Designing a minibinder against the thiamine biosynthesis protein ThiS

The target is ThiS from a Gammaproteobacteria bacterium: MVLVEFTPNLEKHLACPTQEVEGSSVREVLQACCEQNPELRSYILDDQNRIRKHIAVFVDGVIITDKIQQSDKVKDKSVVYVAQALSGG

The starting binder is: SPYLEPLEVELSKDELKALAKGEGKEIIERLKKKYGAEVEVIKLKEEKDDKLAPVVREVLKKNGKSVLIIVILLDDNGEPVGPFVFLRRR

Predicted structure:
């Protein structure tokens, strides 16, 4: 199981809590999260299923390199973190 | 350590504009004190978001101590769209 965490703003707006999913890549993990919370997809992915410009994704504290295919690998007990860039004003 | 802690830091649009111009010395000093870290401010056009990971890695390579990294995304007009804020503790 892979643990997926979201920034507090995403968590509250989308009612998308910290969750555990199966997957061996970031793509598989994010797809599983979007199946549980369909509204999440439009916030994190574009219509070509690429990570949106204002979204950063981390695996075990390391920012991913493949925003197009999300091919970065994950392991059992990995933590995937999804952050959104927002201005404070 | 390459491990980054993403933070939600409240910075107003005016504060982001000041930081983007190389101003905001008081903002930087406040953040240095609050997080016990050096502060690095990076500007990145939002169309070049594929450069986010390489830019962050370069900042981490040159900083051997705790560092707060503020990446200000800029739109086509050069206006700030938001920040990513990351903390690496040593």
């Amino acid at each position: 199981m892979v643990l997926v965490e979201f920034t507090p703003n995403l968590e509250k707006h989308l009612a998308c809590p910290t969750q555990e999913v199966e997957g061996s890549s970031v793509r598989e993990v994010l797809q599983a999260c979007c199946e549980q919370n369909p509204e999440l997809r439009s916030y994190i992915l574009d219509d070509q299923n690429r990570i949106r410009k204002h979204i950063a994704v981390f695996v075990d504290g390391v920012i991913i390199t493949d925003k197009i295919q999300q091919s970065d690998k994950v392991k059992d007990k990995s933590v995937v973190y999804v952050a959104q860039a927002l201005s404070g004003g | 350590s390459p491990y980054l802690e993403p933070l939600e830091v409240e910075l107003s649009k005016d504060e982001l504009k000041a930081l983007a111009k190389g101003e905001g010395k008081e903002i930087i000093e406040r953040l240095k004190k609050k997080y016990g870290a050096e502060v690095e401010v990076i500007k990145l056009k939002e169309e070049k978001d594929d450069k986010l990971a390489p830019v962050v890695r370069e900042v981490l390579k040159k900083n051997g101590k705790s560092v707060l990294i503020i990446v200000i995304l800029l739109d086509d007009n050069g206006e700030p769209v938001g920040p990513f804020v990351f903390l690496r503790r040593r």

All structures and binding effects here are computed rather than measured, and they may be mistaken.

Trial 1. Glutamine in place of Lys13, in the binder's first helix, is predicted to be neutral. The lysine only grazes the target's terminal Gly89, so there may be little to lose, although the mutant cannot be placed reliably on the target. The starting design remains the baseline.

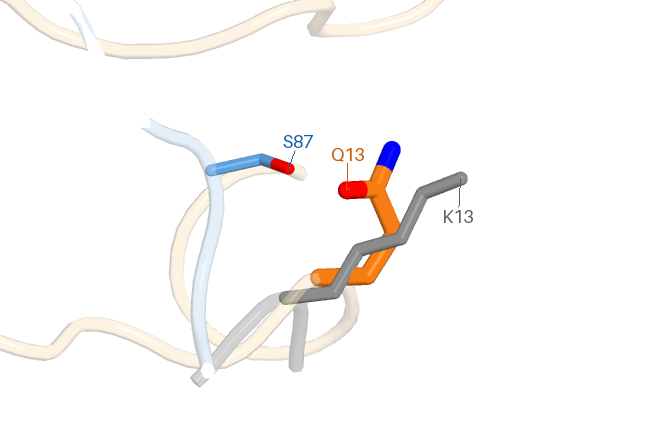
Glutamine in place of Lys13 near target Ser87, with the old side chain gray, the new one orange and target residues blue. Here and below, any dashes link polar atoms that lie close in one sampled model; the text follows the consensus of the predictions, so the two can differ.

Trial 2. Phenylalanine in place of Tyr3, together with tyrosine in place of Phe84, is predicted to be deleterious. In the baseline, the loop residue Tyr3 rests against target Asp60, Gly61 and Val62, while Phe84, on the third strand, contacts target His54, Ile55, Ala56 and Ala85. A new hydroxyl might fit poorly in that largely nonpolar patch, but the mutant's pose is uncertain and neither mutation is tested alone. Both are dropped.

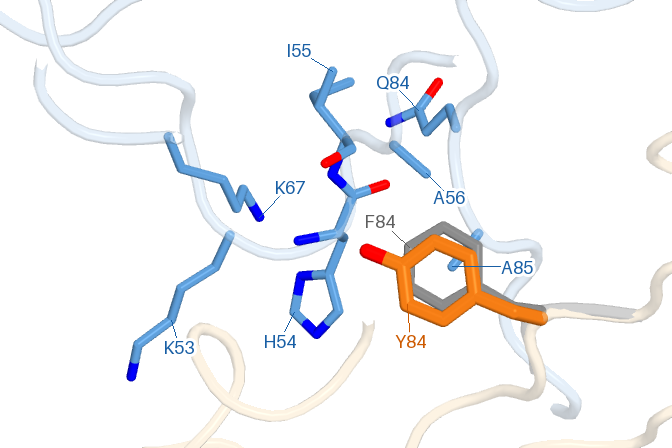
Tyrosine in place of Phe84, with target residues including His54, Ile55, Ala56 and Ala85.

Trial 3. With threonine in place of Ser12, predicted binding is about the same. This loop serine only brushes target Gly89. The mutant yields no dependable pose, so the role of the added methyl group is unclear, and serine stays.

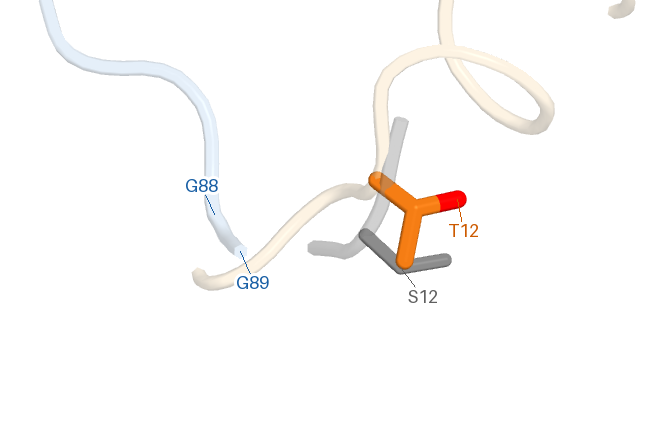
Threonine in place of Ser12, beside target Gly88 and Gly89.

Trial 4. Tyrosine in place of Pro83, on the third strand, is predicted to be strongly beneficial. Proline scarcely reaches target Ala85, Leu86 and Ser87, whereas tyrosine lies against Leu86 and Ser87 and forms a backbone hydrogen bond with Leu86. Proline lacks an amide hydrogen, so replacing it probably helps the strand pair with the target's tail, while the ring adds contact surface. Elsewhere, binder Leu11 and Arg57 gain hydrogen bonds to the backbone of target Gly89 and Ile63, respectively, and binder Glu8 loses its bond to target Thr7. This becomes the baseline.

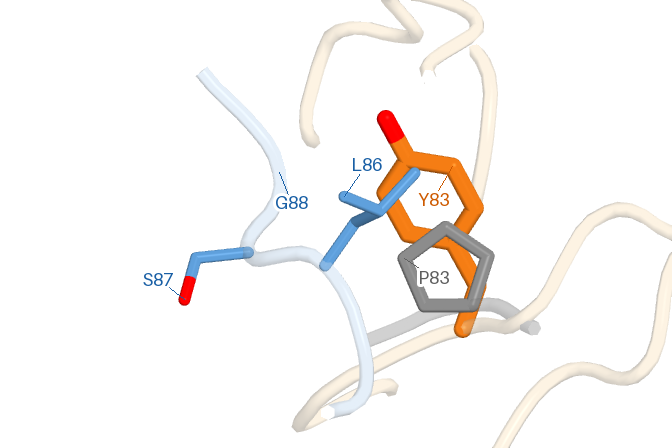
Tyrosine in place of Pro83, with target Leu86, Ser87 and Gly88.

Trial 5. A binder with glycine in place of Ala53, in the third helix, is predicted to bind more tightly. Alanine sits against target Ile63 and Thr65, while glycine only skims Ile63 and Ile64. Its neighbors gain, however: Asp49 hydrogen-bonds to the backbone of target His54, Asp50 reaches target Ile68, and Leu52 meets target Ala56, though Asp49 loses packing against target Lys67. Removing the methyl group may let the helix settle more favorably. Gly53 is carried forward.

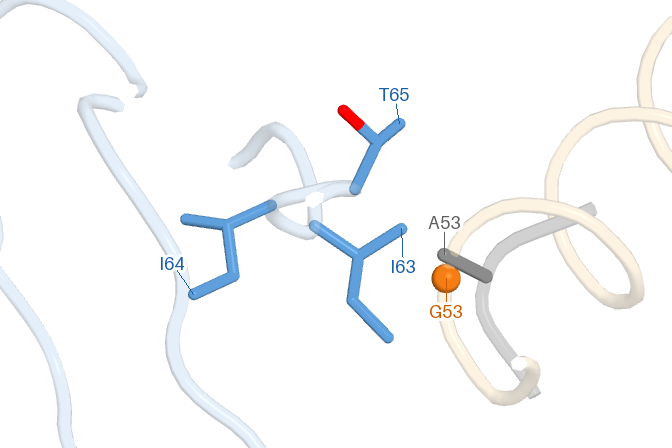
Glycine in place of Ala53, facing target Ile63, Ile64 and Thr65.

Trial 6. Glutamate in place of Gly82, on the third strand, is predicted to be deleterious. Glycine makes only faint contact with target His54 and Leu86. Glutamate hydrogen-bonds to His54 and Ser87 and presses against His54, Ala85 and Leu86, while binder Tyr3 loses touch with target Val62. The richer local contacts do not explain the outcome, though partly burying a charge could cost more than they return. Glycine stays.

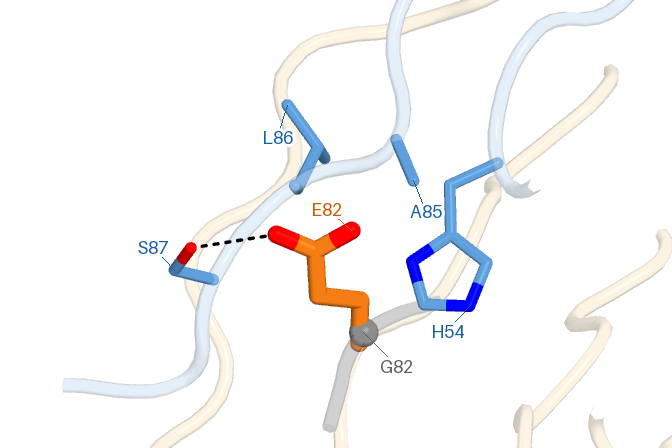
Glutamate in place of Gly82, among target His54, Ala85, Leu86 and Ser87.

Trial 7. Isoleucine in place of Asp50, in the third helix, is predicted to be neutral. Either side chain rests against target Ile68, and the mutant adds a contact between binder Pro2 and target Val62. A hydrophobic partner might seem to suit Ile68 better, but this spot appears to tolerate either chemistry. The baseline keeps aspartate.

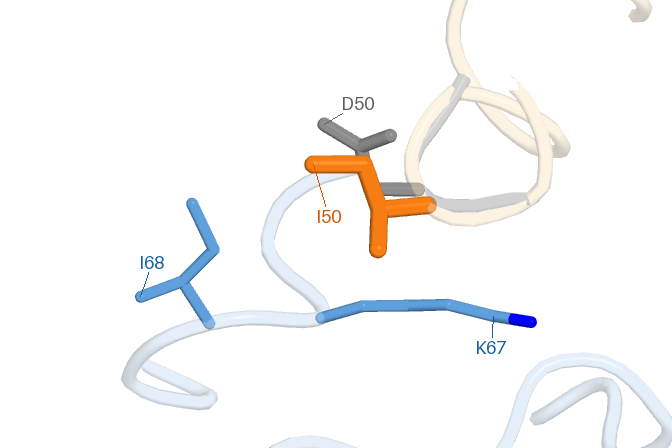
Isoleucine in place of Asp50, near target Lys67 and Ile68.

Trial 8. Putting aspartate in place of Glu8 has a neutral predicted effect. From its loop, glutamate hydrogen-bonds to the backbone of target Asn9 and leans on target Leu86. The shorter aspartate loses that bond and hardly reaches Leu86, while binder Pro2 again meets target Val62. The glutamate's contacts seem to contribute little, but the baseline is unchanged.

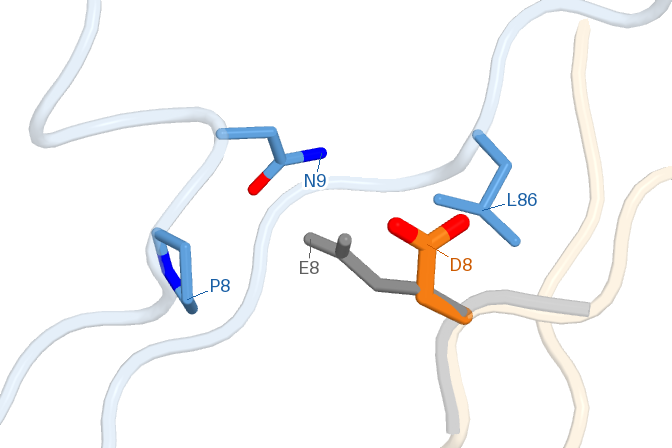
Aspartate in place of Glu8, with target Pro8, Asn9 and Leu86.

Trial 9. With alanine in place of Pro6 and tryptophan in place of Tyr83, the design is predicted to bind more weakly. The loop proline nestles against target Phe58, Tyr81 and Ala83, but alanine loses Phe58 and only grazes the others. Tryptophan keeps the tyrosine's contacts with target Leu86 and Ser87, including the backbone bond. Binder Leu11, Asp49 and Asp50 also lose contacts gained earlier. An underfilled patch at position 6 is a plausible cause, but the bulkier ring at 83 could also contribute. Neither mutation is kept.

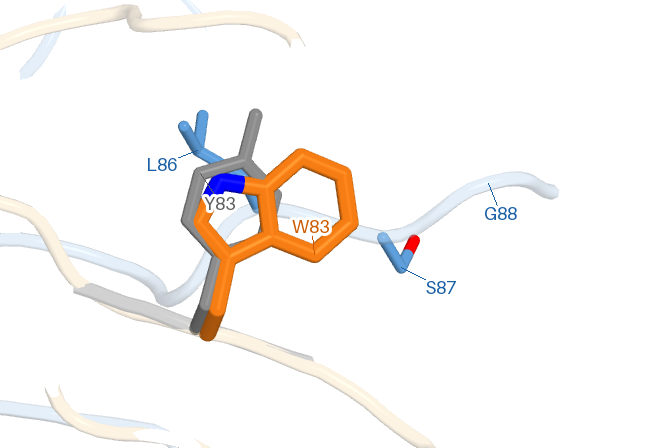
Tryptophan in place of Tyr83, with target Leu86, Ser87 and Gly88.

Trial 10. Phenylalanine in place of Leu52, in the third helix, is predicted to be strongly deleterious. Leucine fits against target Ala56 and Ile63, and phenylalanine keeps these contacts while extending to Lys67. Target His54, however, loses its hydrogen bonds with binder Glu46 and Asp49 and its packing with binder Val81. The rigid ring probably needs more room than is available and disturbs the neighboring interface. Leucine stays.

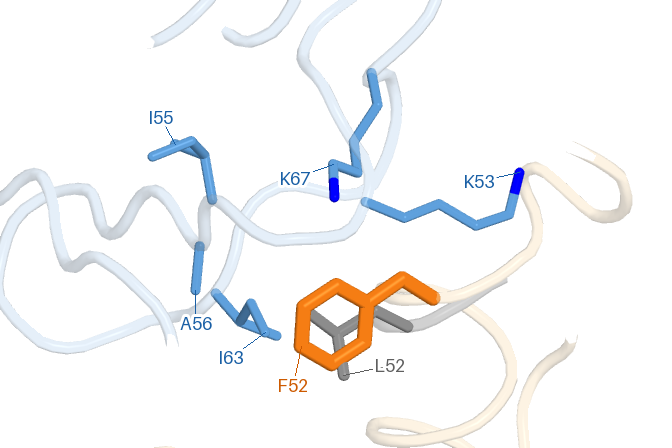
Phenylalanine in place of Leu52, with target residues including Ala56, Ile63 and Lys67.

Trial 11. Valine in place of Pro6 is predicted to be beneficial. It touches the same target residues as proline, Phe58, Tyr81 and Ala83, and binder Pro2 gains contact with target Val62. The contacts alone say little about why, but a branched hydrophobic side chain may fill this aromatic patch better than proline does, and better than the small alanine of trial 9. Val6 joins the baseline.

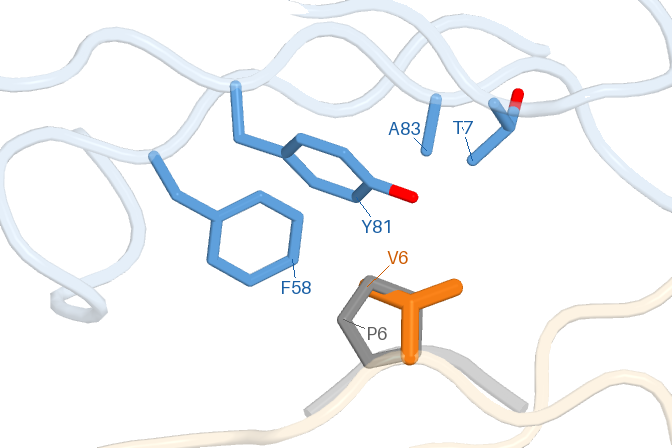
Valine in place of Pro6, with target Thr7, Phe58, Tyr81 and Ala83.

Trial 12. Asparagine in place of Pro2, combined with serine in place of Asp49, gives a design predicted to bind more tightly. Near the binder's N terminus, asparagine trades proline's packing against target Val62 for glancing contact with Gly61 and Val62. In the third helix, serine replaces the salt bridge to target Lys67 with a hydrogen bond, still rests against target Lys53, and gains a bond to the Lys53 backbone. Binder Phe84 loses contact with target His54. A small hydroxyl may suit this polar site, but the benefit cannot be assigned to either mutation alone. Both are carried forward.

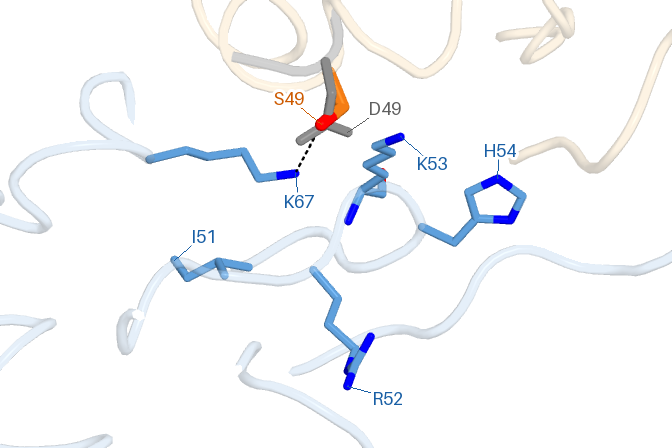
Serine in place of Asp49, with target residues including Lys53, His54 and Lys67.

Trial 13. Leucine in place of Arg57, in the third helix, is predicted to be neutral. Arginine hydrogen-bonds to the backbone of target Ile63 and lies against Thr65, whereas leucine simply packs against Ile63. Binder Leu4 loses contact with Ile63, and binder Phe84 with target Ala83. The arginine's hydrogen bond appears dispensable, though the baseline retains it.

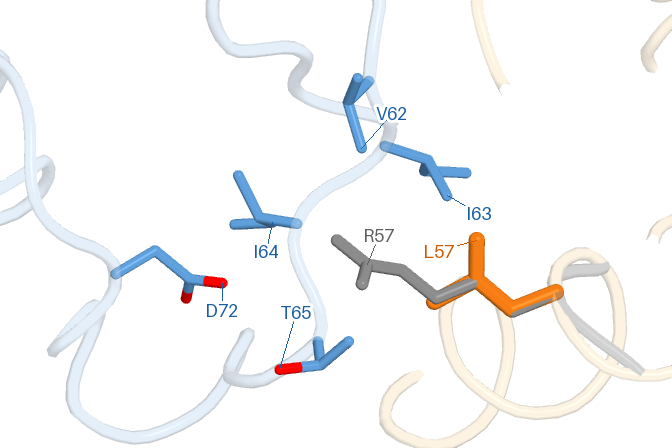
Leucine in place of Arg57, with target residues including Ile63 and Thr65.

Trial 14. For glutamate in place of Arg57, the prediction is also neutral. Glutamate keeps the contact with target Thr65 but cannot donate a hydrogen bond to the Ile63 backbone. Positive, negative and nonpolar side chains all fare similarly, which suggests a permissive position. Arginine stays.

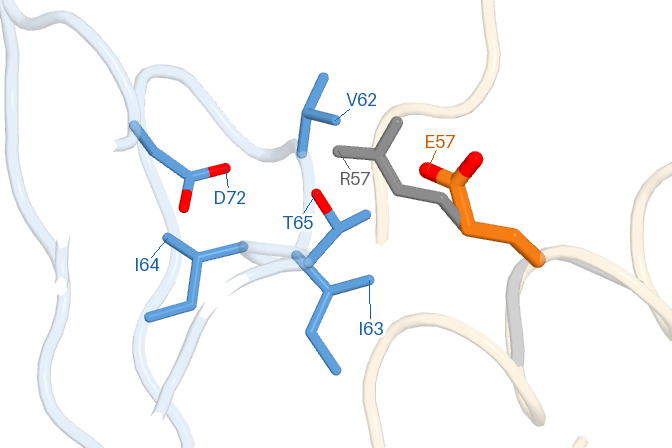
Glutamate in place of Arg57, with target residues including Ile63, Thr65 and Asp72.

Trial 15. Leucine in place of Val81, on the third strand, leaves predicted binding essentially unchanged. Valine sits against target His54, but leucine makes only marginal contact despite being longer, and binder Ser49 loses its hydrogen bond to target Lys67. Neither interaction seems decisive. Valine is retained.

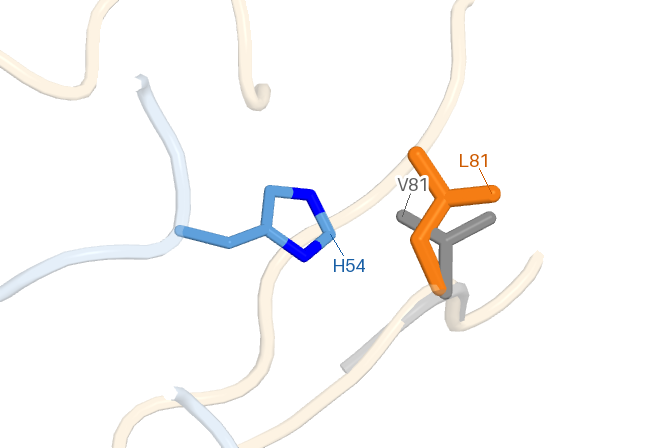
Leucine in place of Val81, beside target His54.

Trial 16. Serine in place of Phe86, on the third strand, is predicted to be neutral. Phenylalanine lies against target Phe58 and Ile63, while serine makes no lasting contact with the target. Losing such hydrophobic packing would usually be costly, and the contacts do not explain why it is tolerated here. The baseline keeps phenylalanine.

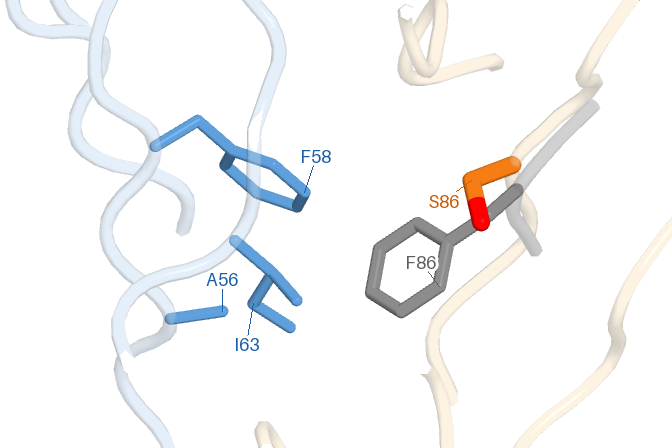
Serine in place of Phe86, with target Ala56, Phe58 and Ile63.

The best design is the one from trial 12, carrying Asn2, Val6, Ser49, Gly53 and Tyr83. It is predicted to bind far more tightly than the starting design, with a confidently modelled interface: SNYLEVLEVELSKDELKALAKGEGKEIIERLKKKYGAEVEVIKLKEEKSDKLGPVVREVLKKNGKSVLIIVILLDDNGEPVGYFVFLRRR

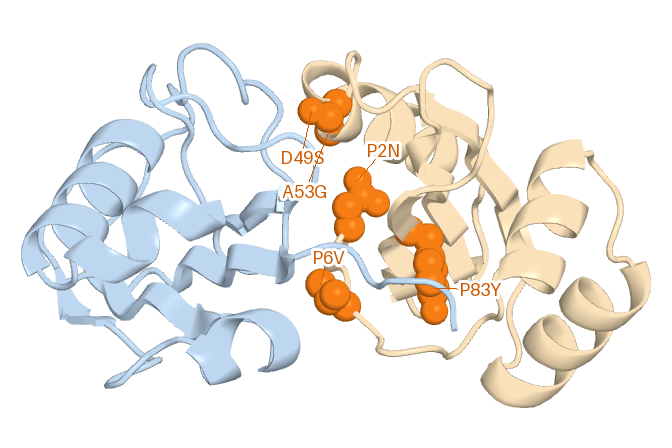
The final complex, with the target pale blue, the binder pale orange and the side chains that differ from the start as orange spheres.

Against ThiS, the predictions favor a binder that pairs with the target's backbone and fits its hydrophobic surface without crowding it. The clearest gain is tyrosine in place of proline at binder position 83, which bonds to the backbone of target Leu86 and covers Leu86 and Ser87. Binder Leu4 and Leu11 add backbone bonds to target Gly61 and Gly89. Position 6 favors a branched hydrophobic residue, valine, against target Phe58, Tyr81 and Ala83. Binder Phe84 covers target Ile55, Ala56, Ala83 and Ala85, though its importance is not tested alone.

In the binder's third helix, the predictions favor leucine at 52 against target Ala56 and Ile63, with glycine at 53. Serine at 49 suits the model near target Lys53 and Lys67, but its benefit is seen only alongside Asn2. Binder positions 8, 50, 57, 81 and 86 tolerate the substitutions tried, as do 12 and 13 with less certainty.

The predictions argue most strongly against phenylalanine at 52, which disrupts contacts around target His54. They also disfavor glutamate at 82, the pairing of Phe3 with Tyr84, and the pairing of Ala6 with Trp83.